Edits to an antibody Fv against RlpA

The target was the probable endolytic peptidoglycan transglycosylase RlpA from Cyanophyceae, possibly a single domain of it.

Target sequence (residues unprefixed): MAAHGLGETRQTFNGTASWYGPYFHGRQTATGETFNQHDLTAAHKTLPFGTYLKVRNQLNGKSVVVRINDRGPYIGDRSLDLSYAAAQCLGGDRVGLIPYQATILAPGVPQAWQSDVVATLP

Starting Fv (heavy chain H:, light chain L:, each numbered sequentially): VH: EVKLVESGPELKKPGETVKISCKASGFTSTDNAINWVKQAPGKGLKWMGWINMNTGKQTYADDFKGRFAFSLETSASTAYLQINNLKNEDTATYFCARDLNREPGFAYWGQGTTLTVSS VL: DIVMTQAPATLSVTPGDRVSLSCRASQSIFRFLYWYQQKSHESPRLLLKYFSIPASGIPSRFSGSGSGSDFTLTINSVEPEDVGMYYCQNAFAVPTTFGGGTKLEIK

Here is the predicted structure of the unmutated complex.
């Protein structure tokens, strides 16, 4: 719903993602909102809160759109922490780490993500 | 630096009430919880539940729904564990512990409060 | 609830030995396995995060491996100060649960 009217920008980056387990469900994110493991959200060190990313699992090609609502991860070589639902959409919830490519979405750009494979749990 | 200091040892009789404190210092803006962990003499660690230090929301493990209550005094950065209608089986060391920011492991532990319940 | 099973219950070793402690979960907990050391009359101390990442100040002789539901803590060269109890923890789901522990002794 919130991703309507957004299209892919040229701003892309690669990294390694992990995901929150159910342990954190009901805790607050850095924005003060309640973390819901069933929402399509993610943590990033520096991206503005409310940024939408199209995240593609580089191993299987599955994609999901997430909204940045938290900060981190700060440990190791990880650069993105996904909600459990987002990880499930990427088919990556069976592994600890997901190699990904992310594309920043913005208003007023053609909605190319509508032509791609989307997550199984939108 | 985060530090957890618990109240001192308690000697109680069955049927009485005890309230154990856990004073936390060095907390930041990130969401966090104070966990309570029971260790009976010679036994392992058993998670009792947690209280969210920002909201006061409590979560109890099934075995600790009833006589056990977590509470919070935000102005003093202090969490409490209250045990009502004490039983001999409540004899144990009670730890408070805190996870790291966005990590579920317990990086910080109080020194433990020894509770002895005997006639 | 996820049951954590540790083996052996007791491990008697000589200083310098390489030892391995087993922890198994009753279902996959992915990488959300944490290890603790508890010396006599002390609070537990976090050793390893996400089964393999050392916590602050942990000596390099402690390492972890595994995934899913089968995990191992390895002490490459046991020192006398390593005597104590070792616990694994399911940190994937609520309730978070601990294993029964492995006692490490020097003989």
């Amino acid at each position: 719903m919130a991703a309507h009217g957004l299209g892919e920008t040229r701003q892309t980056f690669n990294g390694t993602a992990s995901w929150y387990g159910p342990y954190f469900h009901g805790r607050q994110t850095a924005t003060g909102e309640t973390f819901n493991q069933h929402d399509l959200t993610a943590a990033h060190k520096t991206l503005p809160f409310g940024t939408y990313l199209k995240v593609r699992n580089q191993l299987n090609g599955k994609s999901v759109v997430v909204r940045i609502n938290d900060r981190g991860p700060y440990i190791g070589d990880r650069s993105l922490d996904l909600s459990y639902a987002a990880a499930q959409c990427l088919g990556g919830d069976r592994v600890g780490l997901i190699p990904y490519q992310a594309t920043i979405l913005a208003p007023g750009v053609p909605q190319a993500w509508q032509s791609d494979v989307v997550a199984t749990l939108p | 630096e985060v530090k957890l200091v618990e109240s001192g040892p308690e000697l109680k009789k069955p049927g009485e009430t005890v309230k154990i404190s856990c004073k936390a210092s060095g907390f930041t803006s990130t969401d966090n919880a104070i966990n309570w962990v029971k260790q009976a003499p010679g036994k392992g660690l058993k998670w009792m539940g947690w209280i969210n230090m920002n909201t006061g929301k409590q979560t109890y493990a099934d075995d600790f729904k009833g006589r056990f209550a977590f509470s919070l005094e935000t102005s003093a950065s202090t969490a409490y564990l209250q045990i009502n209608n004490l039983k001999n089986e409540d004899t144990a060391t009670y730890f408070c512990a805190r996870d790291l920011n966005r990590e579920p492991g317990f990086a910080y532990w109080g020194q433990g409060t020894t509770l002895t319940v005997s006639s | 609830d996820i049951v954590m099973t540790q083996a052996p219950a007791t491990l008697s070793v000589t200083p310098g030995d390489r030892v391995s402690l087993s922890c198994r979960a009753s279902q996959s907990i992915f990488r959300f396995l944490y290890w603790y050391q508890q010396k006599s009359h002390e609070s537990p101390r976090l050793l390893l995060k996400y089964f393999s990442i050392p916590a602050s100040g942990i000596p390099s002789r402690f390492s972890g491996s595994g995934s899913g539901s089968d995990f191992t803590l390895t002490i490459n060269s046991v020192e006398p100060e390593d005597v104590g109890m070792y616990y694994c923890q399911n940190a994937f789901a609520v309730p978070t649960t601990f294993g029964g522990g492995t006692k490490l002794e020097i003989k």

None of these binders was made or assayed, and every structure and binding effect is a prediction.

Mutant 1. Valine in place of H:Asn54, methionine in place of L:Phe30 and leucine in place of L:Ala91 were together computed to be strongly unfavorable. In the starting design, the L:Phe30 ring in CDR-L1 lay against Trp19, Asp93 and Arg94, while H:Asn54 only grazed Gln28 and L:Ala91 grazed Tyr23. The mutant had no reliable bound model, and no single edit could be blamed.

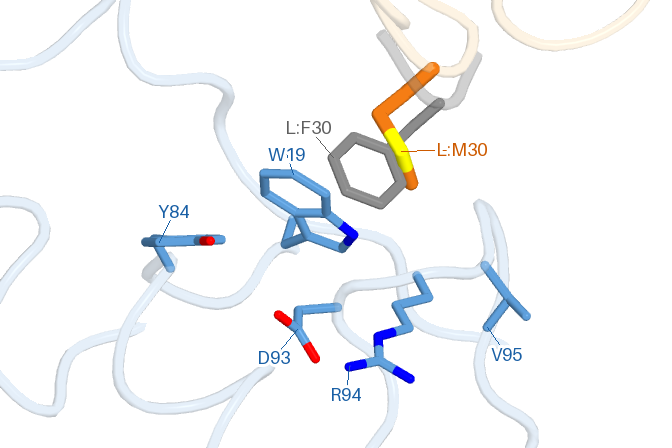
Methionine (new, orange) in place of L:Phe30 (old, gray), with target residues Trp19, Asp93 and Arg94 in blue. Only one of the repeated predictions is pictured each time, with dashes for its possible hydrogen bonds; the discussion ignores those that don't recur across predictions.

Mutant 2. Glycine in place of H:Asp31, tyrosine in place of H:Asn52 and asparagine in place of H:Arg102 were computed to be highly unfavorable, leaving the binding mode uncertain. H:Asp31 in CDR-H1 and H:Arg102 in CDR-H3 had both hydrogen-bonded to the Gln28 backbone, and the arginine had formed a salt bridge with Asp70. H:Asn52 had just brushed Arg27. Losing those polar links may have contributed.

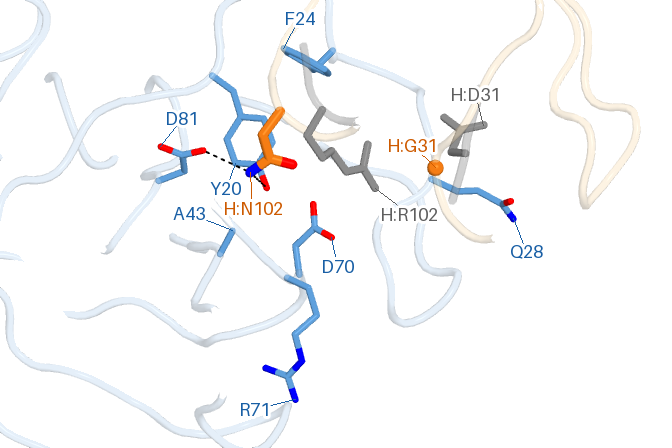
Asparagine in place of H:Arg102 and glycine in place of H:Asp31, near Gln28 and Asp70.

Mutant 3. Valine in place of H:Pro104 was, by itself, computed to be very unfavorable. This CDR-H3 proline had nestled against the helical residues Tyr23 and Phe24, with its backbone hydrogen-bonded to Tyr23. No dependable complex emerged with valine, suggesting that the proline ring held the loop in a suitable shape.

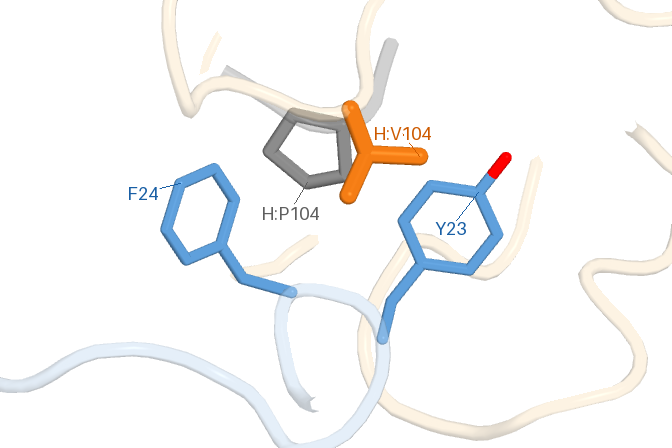
Valine in place of H:Pro104, beside Tyr23 and Phe24.

Mutant 4. Combining serine in place of H:Asp31 with isoleucine in place of L:Phe92 was computed to be strongly unfavorable. Besides shortening the side chain that met Gln28, it removed a CDR-L3 ring from Trp19, Gly21 and Pro22. The L:Phe92 backbone had also hydrogen-bonded to that of Tyr23. The mutant could not be placed with confidence.

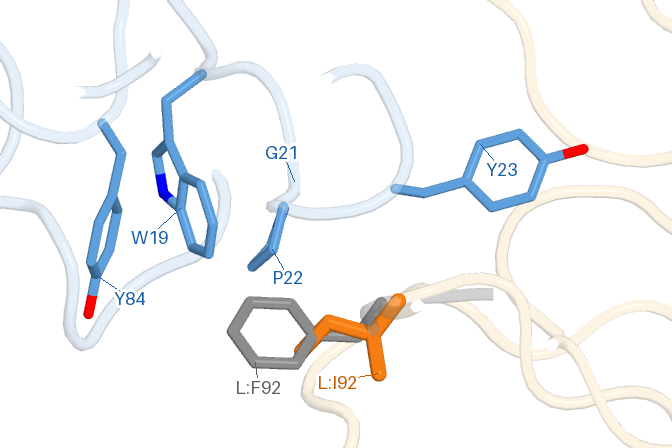
Isoleucine in place of L:Phe92, near Trp19, Gly21, Pro22 and Tyr23.

Mutant 5. With aspartate in place of H:Ala33, tyrosine in place of H:Asn54 and leucine in place of H:Arg102, the computed effect was severely unfavorable. The first two positions had made only glancing contact with Arg27 and Gln28, respectively. Leucine could supply neither the arginine's charge for Asp70 nor its side-chain hydrogen bonds, a possible reason that no convincing complex formed.

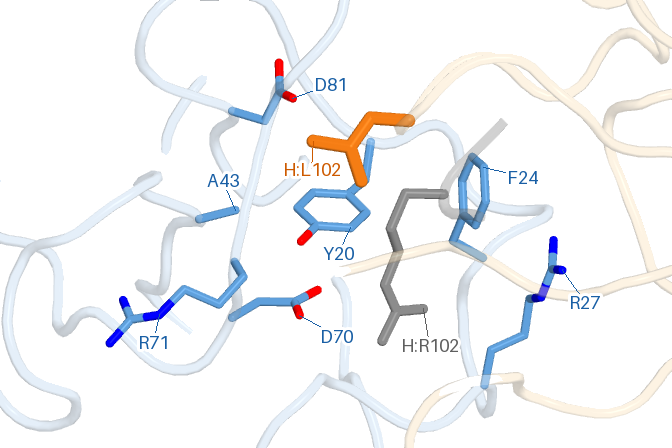
Leucine in place of H:Arg102, near Phe24, Arg27 and Asp70.

Mutant 6. Isoleucine in place of L:Phe92, now alone, was computed to be strongly unfavorable, again without a trustworthy pose. This edit was therefore enough to account for mutant 4. A branched aliphatic side chain probably could not cover Trp19, Gly21 and Pro22 as the flat ring had.

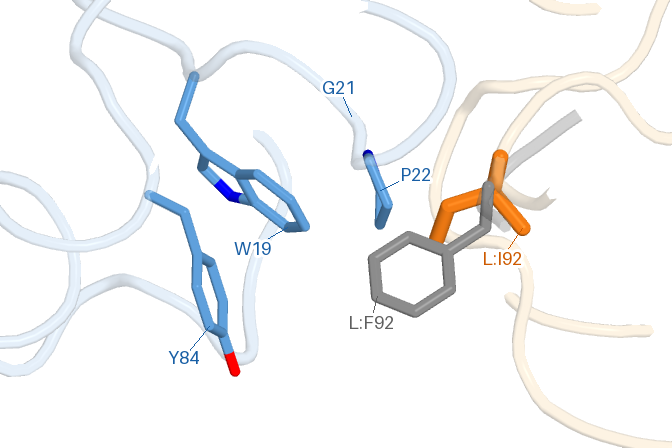
Isoleucine in place of L:Phe92, beside Trp19, Gly21 and Pro22.

Mutant 7. Leucine in place of H:Asp31, tyrosine in place of H:Arg102 and tyrosine in place of L:Phe32 were jointly computed to be very unfavorable. The edits removed charge from both residues bonded to Gln28 and added a hydroxyl to a CDR-L1 ring resting on Trp19 and Gly21. The uncertain model did not show which mattered.

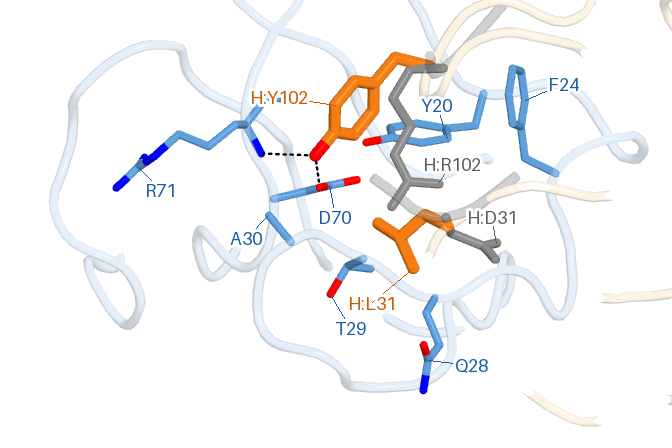
Tyrosine in place of H:Arg102 and leucine in place of H:Asp31, near Gln28 and Asp70.

Mutant 8. Tyrosine in place of both H:Asp99 and H:Arg102, with methionine in place of L:Phe30, was computed to be highly unfavorable and gave no settled pose. H:Asp99 in CDR-H3 had hydrogen-bonded to Tyr23 and paired with Arg27. Neutral rings could restore neither that salt bridge nor the one to Asp70, and the aromatic contact of L:Phe30 with Trp19 was given up too.

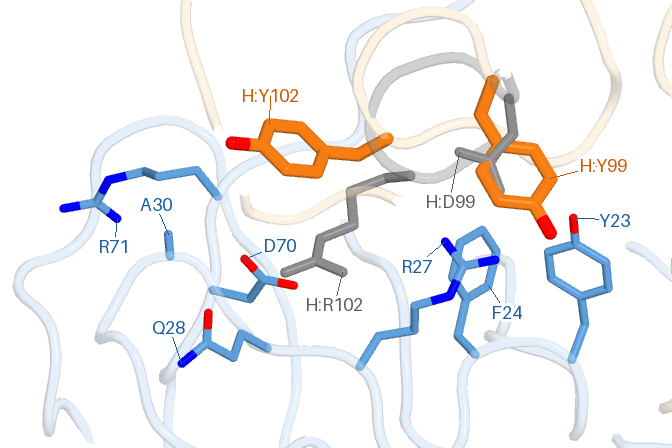
Tyrosines in place of H:Asp99 and H:Arg102, laid onto the earlier design's pose near Tyr23, Arg27 and Asp70.

Mutant 9. Glycine in place of L:Phe30 plus phenylalanine in place of L:Arg31 was computed to be strongly unfavorable. L:Arg31 had touched Gly96 and Leu97 and sat near the like-charged Arg78. Any relief of that repulsion was perhaps outweighed by the loss of the neighboring ring from Trp19, though no reliable complex was available to check.

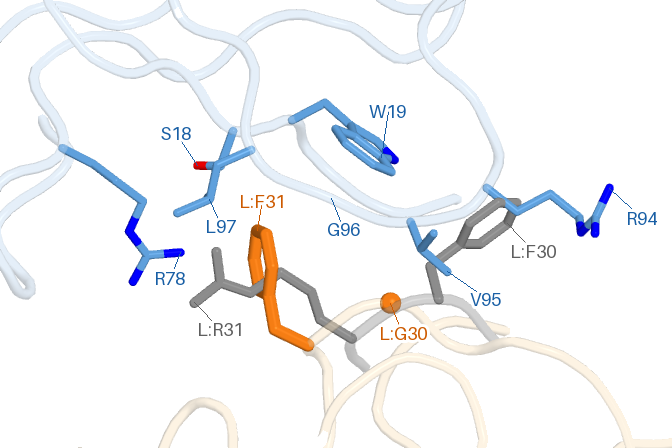
Phenylalanine in place of L:Arg31 and glycine in place of L:Phe30, near Trp19, Arg78 and Gly96.

Mutant 10. For glycine in place of H:Arg102 and leucine in place of L:Phe92, the computed result was severely unfavorable, with the binding mode unresolved. The pair removed both the partner of Asp70 and the ring over Trp19, Gly21 and Pro22. Either loss might have sufficed.

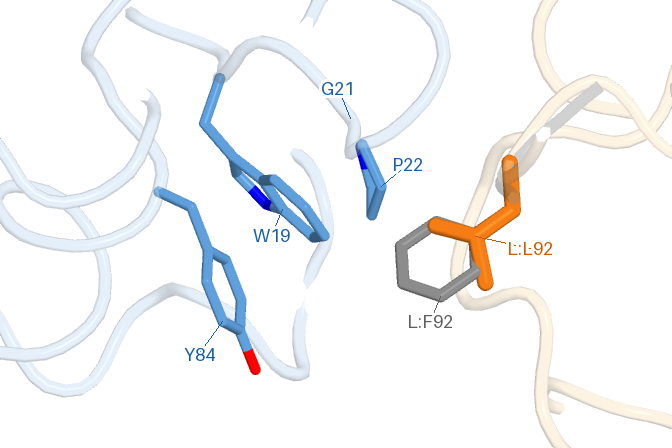
Leucine in place of L:Phe92, beside Trp19, Gly21 and Pro22.

Mutant 11. Glutamate in place of both H:Asp99 and L:Ala93 was computed to be favorable. H:Glu99 kept the Tyr23 hydrogen bond and Arg27 salt bridge, and its longer side chain also leaned on Tyr23. L:Glu93 reached Pro22, where alanine had made no lasting contact. Elsewhere, H:Asp31 gained a salt bridge with Arg27 and L:Ala91 settled against Tyr23. Either edit could have driven the gain, and both entered the working design.

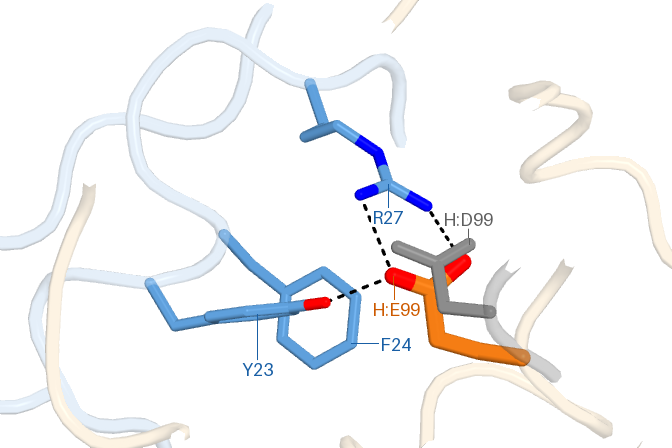
Glutamate in place of H:Asp99, beside Tyr23, Phe24 and Arg27.

Mutant 12. Valine in place of H:Ala33, lysine in place of H:Leu100 and tyrosine in place of L:Phe30 were computed to be favorable as a set. Valine continued the alanine's contact with Arg27, and neither residue at H:100 steadily engaged the target. L:Phe30 had touched only Trp19 in the working design, whereas tyrosine also reached Arg94. L:Tyr50 newly met Ile75. The extended packing may have helped, and all three edits were carried forward.

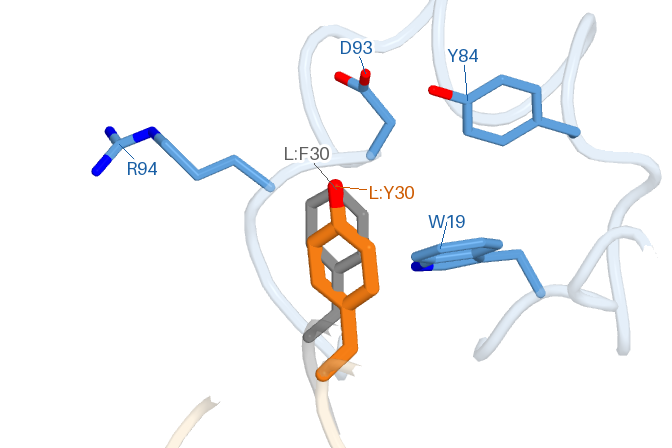
Tyrosine in place of L:Phe30, near Trp19 and Arg94.

Mutant 13. Isoleucine in place of H:Glu103 with leucine in place of L:Phe32 was computed to be unfavorable. Isoleucine touched Ile75 as glutamate had, but leucine lost the ring's hold on Trp19 and Gly21. Packing of H:Arg102 against Asp70 and of L:Phe92 against Gly21 also disappeared. The missing ring seemed the likelier cause, although it was not tested separately.

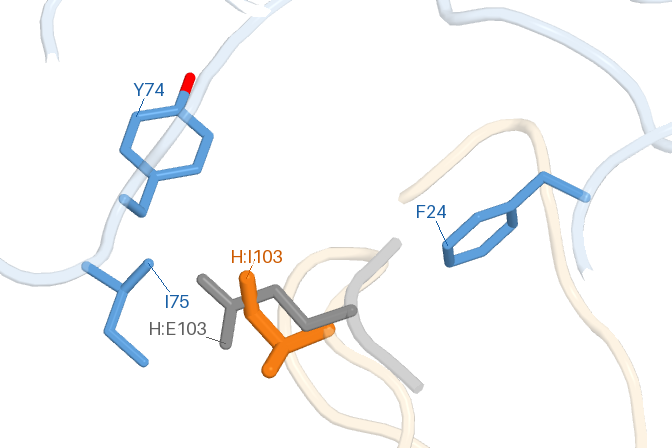
Isoleucine in place of H:Glu103, near Tyr74 and Ile75.

Mutant 14. Glycine in place of both H:Glu99 and L:Thr96 was computed to be strongly unfavorable, and no credible complex remained. Both side chains had touched Tyr23, and the glutamate had also paired with Arg27. Removing them probably left Tyr23 poorly enclosed.

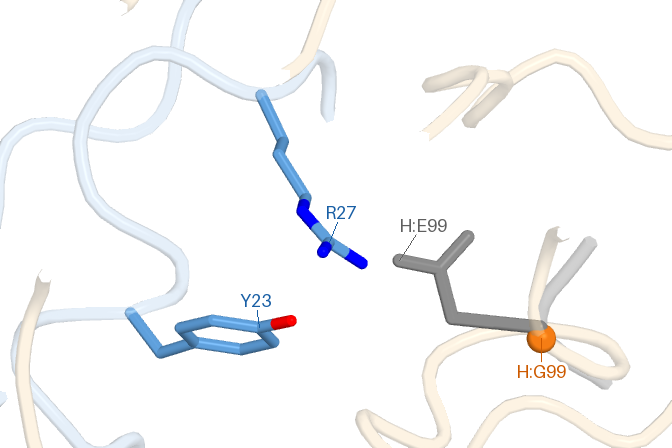
Glycine in place of H:Glu99, beside Tyr23 and Arg27.

Mutant 15. Aspartate in place of H:Asn101 was computed to be about neutral. The two similarly shaped side chains lay alike against the loop residue Tyr74, and the added charge found no partner. The working design kept asparagine.

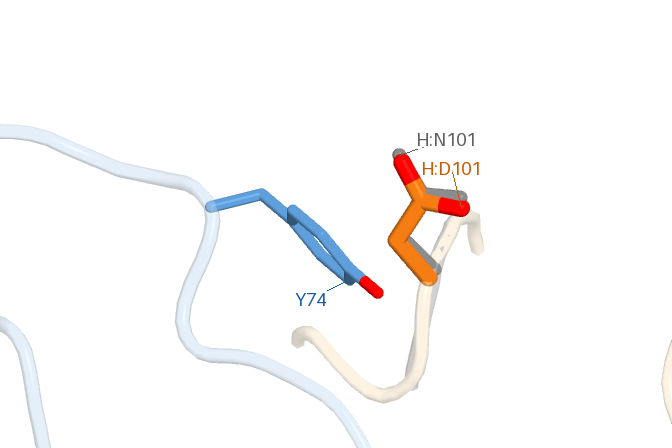
Aspartate in place of H:Asn101, beside Tyr74.

Mutant 16. On its own, aspartate in place of L:Tyr50 was computed to be favorable, and it joined the working design. This CDR-L2 position traded contact with Ile75 for a salt bridge with Arg78. An acid plausibly suited the spot because Arg78 also lay close to the positive L:Arg31.

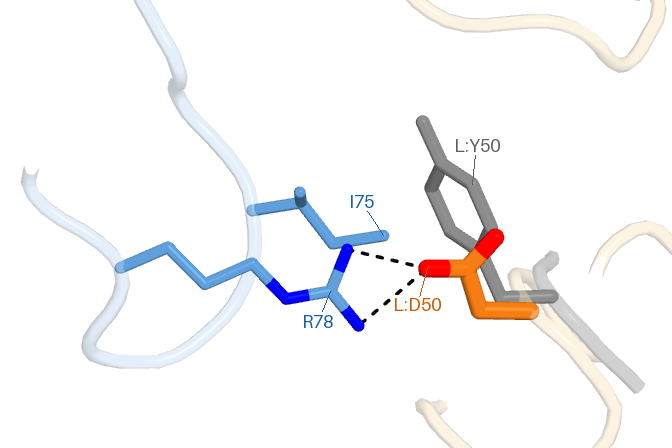
Aspartate in place of L:Tyr50, near Ile75 and Arg78.

Mutant 17. Proline in place of H:Glu99 was computed to be very unfavorable. It made no stable target contact, forfeiting the links to Tyr23 and Arg27, and L:Tyr30 lost touch with Arg94. Repulsion between H:Arg102 and Arg27 vanished but evidently did not compensate. Together with the glycine and tyrosine mutants, this pointed to a need for an acid here.

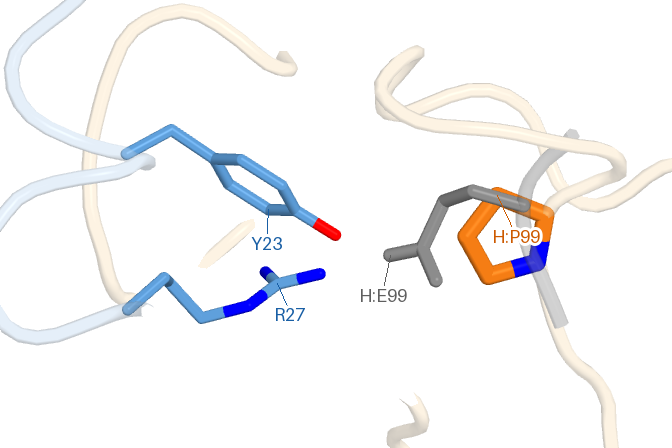
Proline in place of H:Glu99, beside Tyr23 and Arg27.

Mutant 16 was the best design overall, with a confidently modelled interface and a large predicted gain over the start. It carried H:Val33, H:Glu99, H:Lys100, L:Tyr30, L:Asp50 and L:Glu93, though L:Glu93 no longer made steady target contact.

Final sequence: VH: EVKLVESGPELKKPGETVKISCKASGFTSTDNVINWVKQAPGKGLKWMGWINMNTGKQTYADDFKGRFAFSLETSASTAYLQINNLKNEDTATYFCAREKNREPGFAYWGQGTTLTVSS VL: DIVMTQAPATLSVTPGDRVSLSCRASQSIYRFLYWYQQKSHESPRLLLKDFSIPASGIPSRFSGSGSGSDFTLTINSVEPEDVGMYYCQNAFEVPTTFGGGTKLEIK

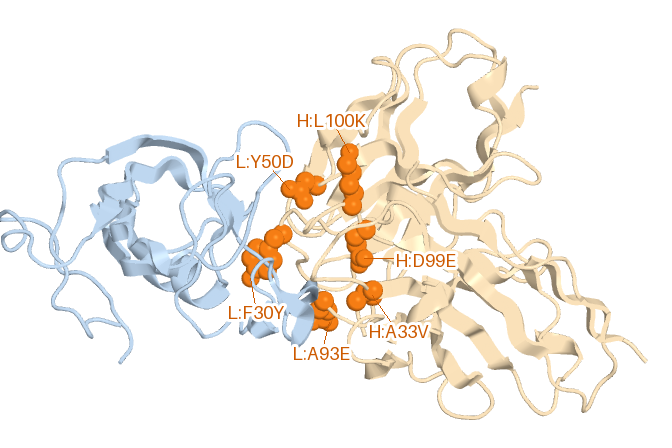
The final complex, with the target pale blue, the binder pale orange and side chains differing from the start as orange spheres.

The predictions favored aromatic rings at L:30, L:32 and L:92 around Trp19, Gly21 and Pro22, with the clearest evidence at L:92. They favored enclosing Tyr23 with H:Pro104, H:Trp50, L:Val94 and L:Thr96, although the last three were never varied alone. Acids suited the target's arginines: glutamate at H:99 for Arg27, supported by H:Asp31, and aspartate at L:50 for Arg78. H:Arg102 appeared worth keeping for Asp70 and the Gln28 backbone, but it was only ever replaced alongside other edits. H:101 accepted asparagine or aspartate. The changes to avoid, by these predictions, were replacing the light-chain rings with aliphatic residues, giving up the proline at H:104 and removing the acid at H:99.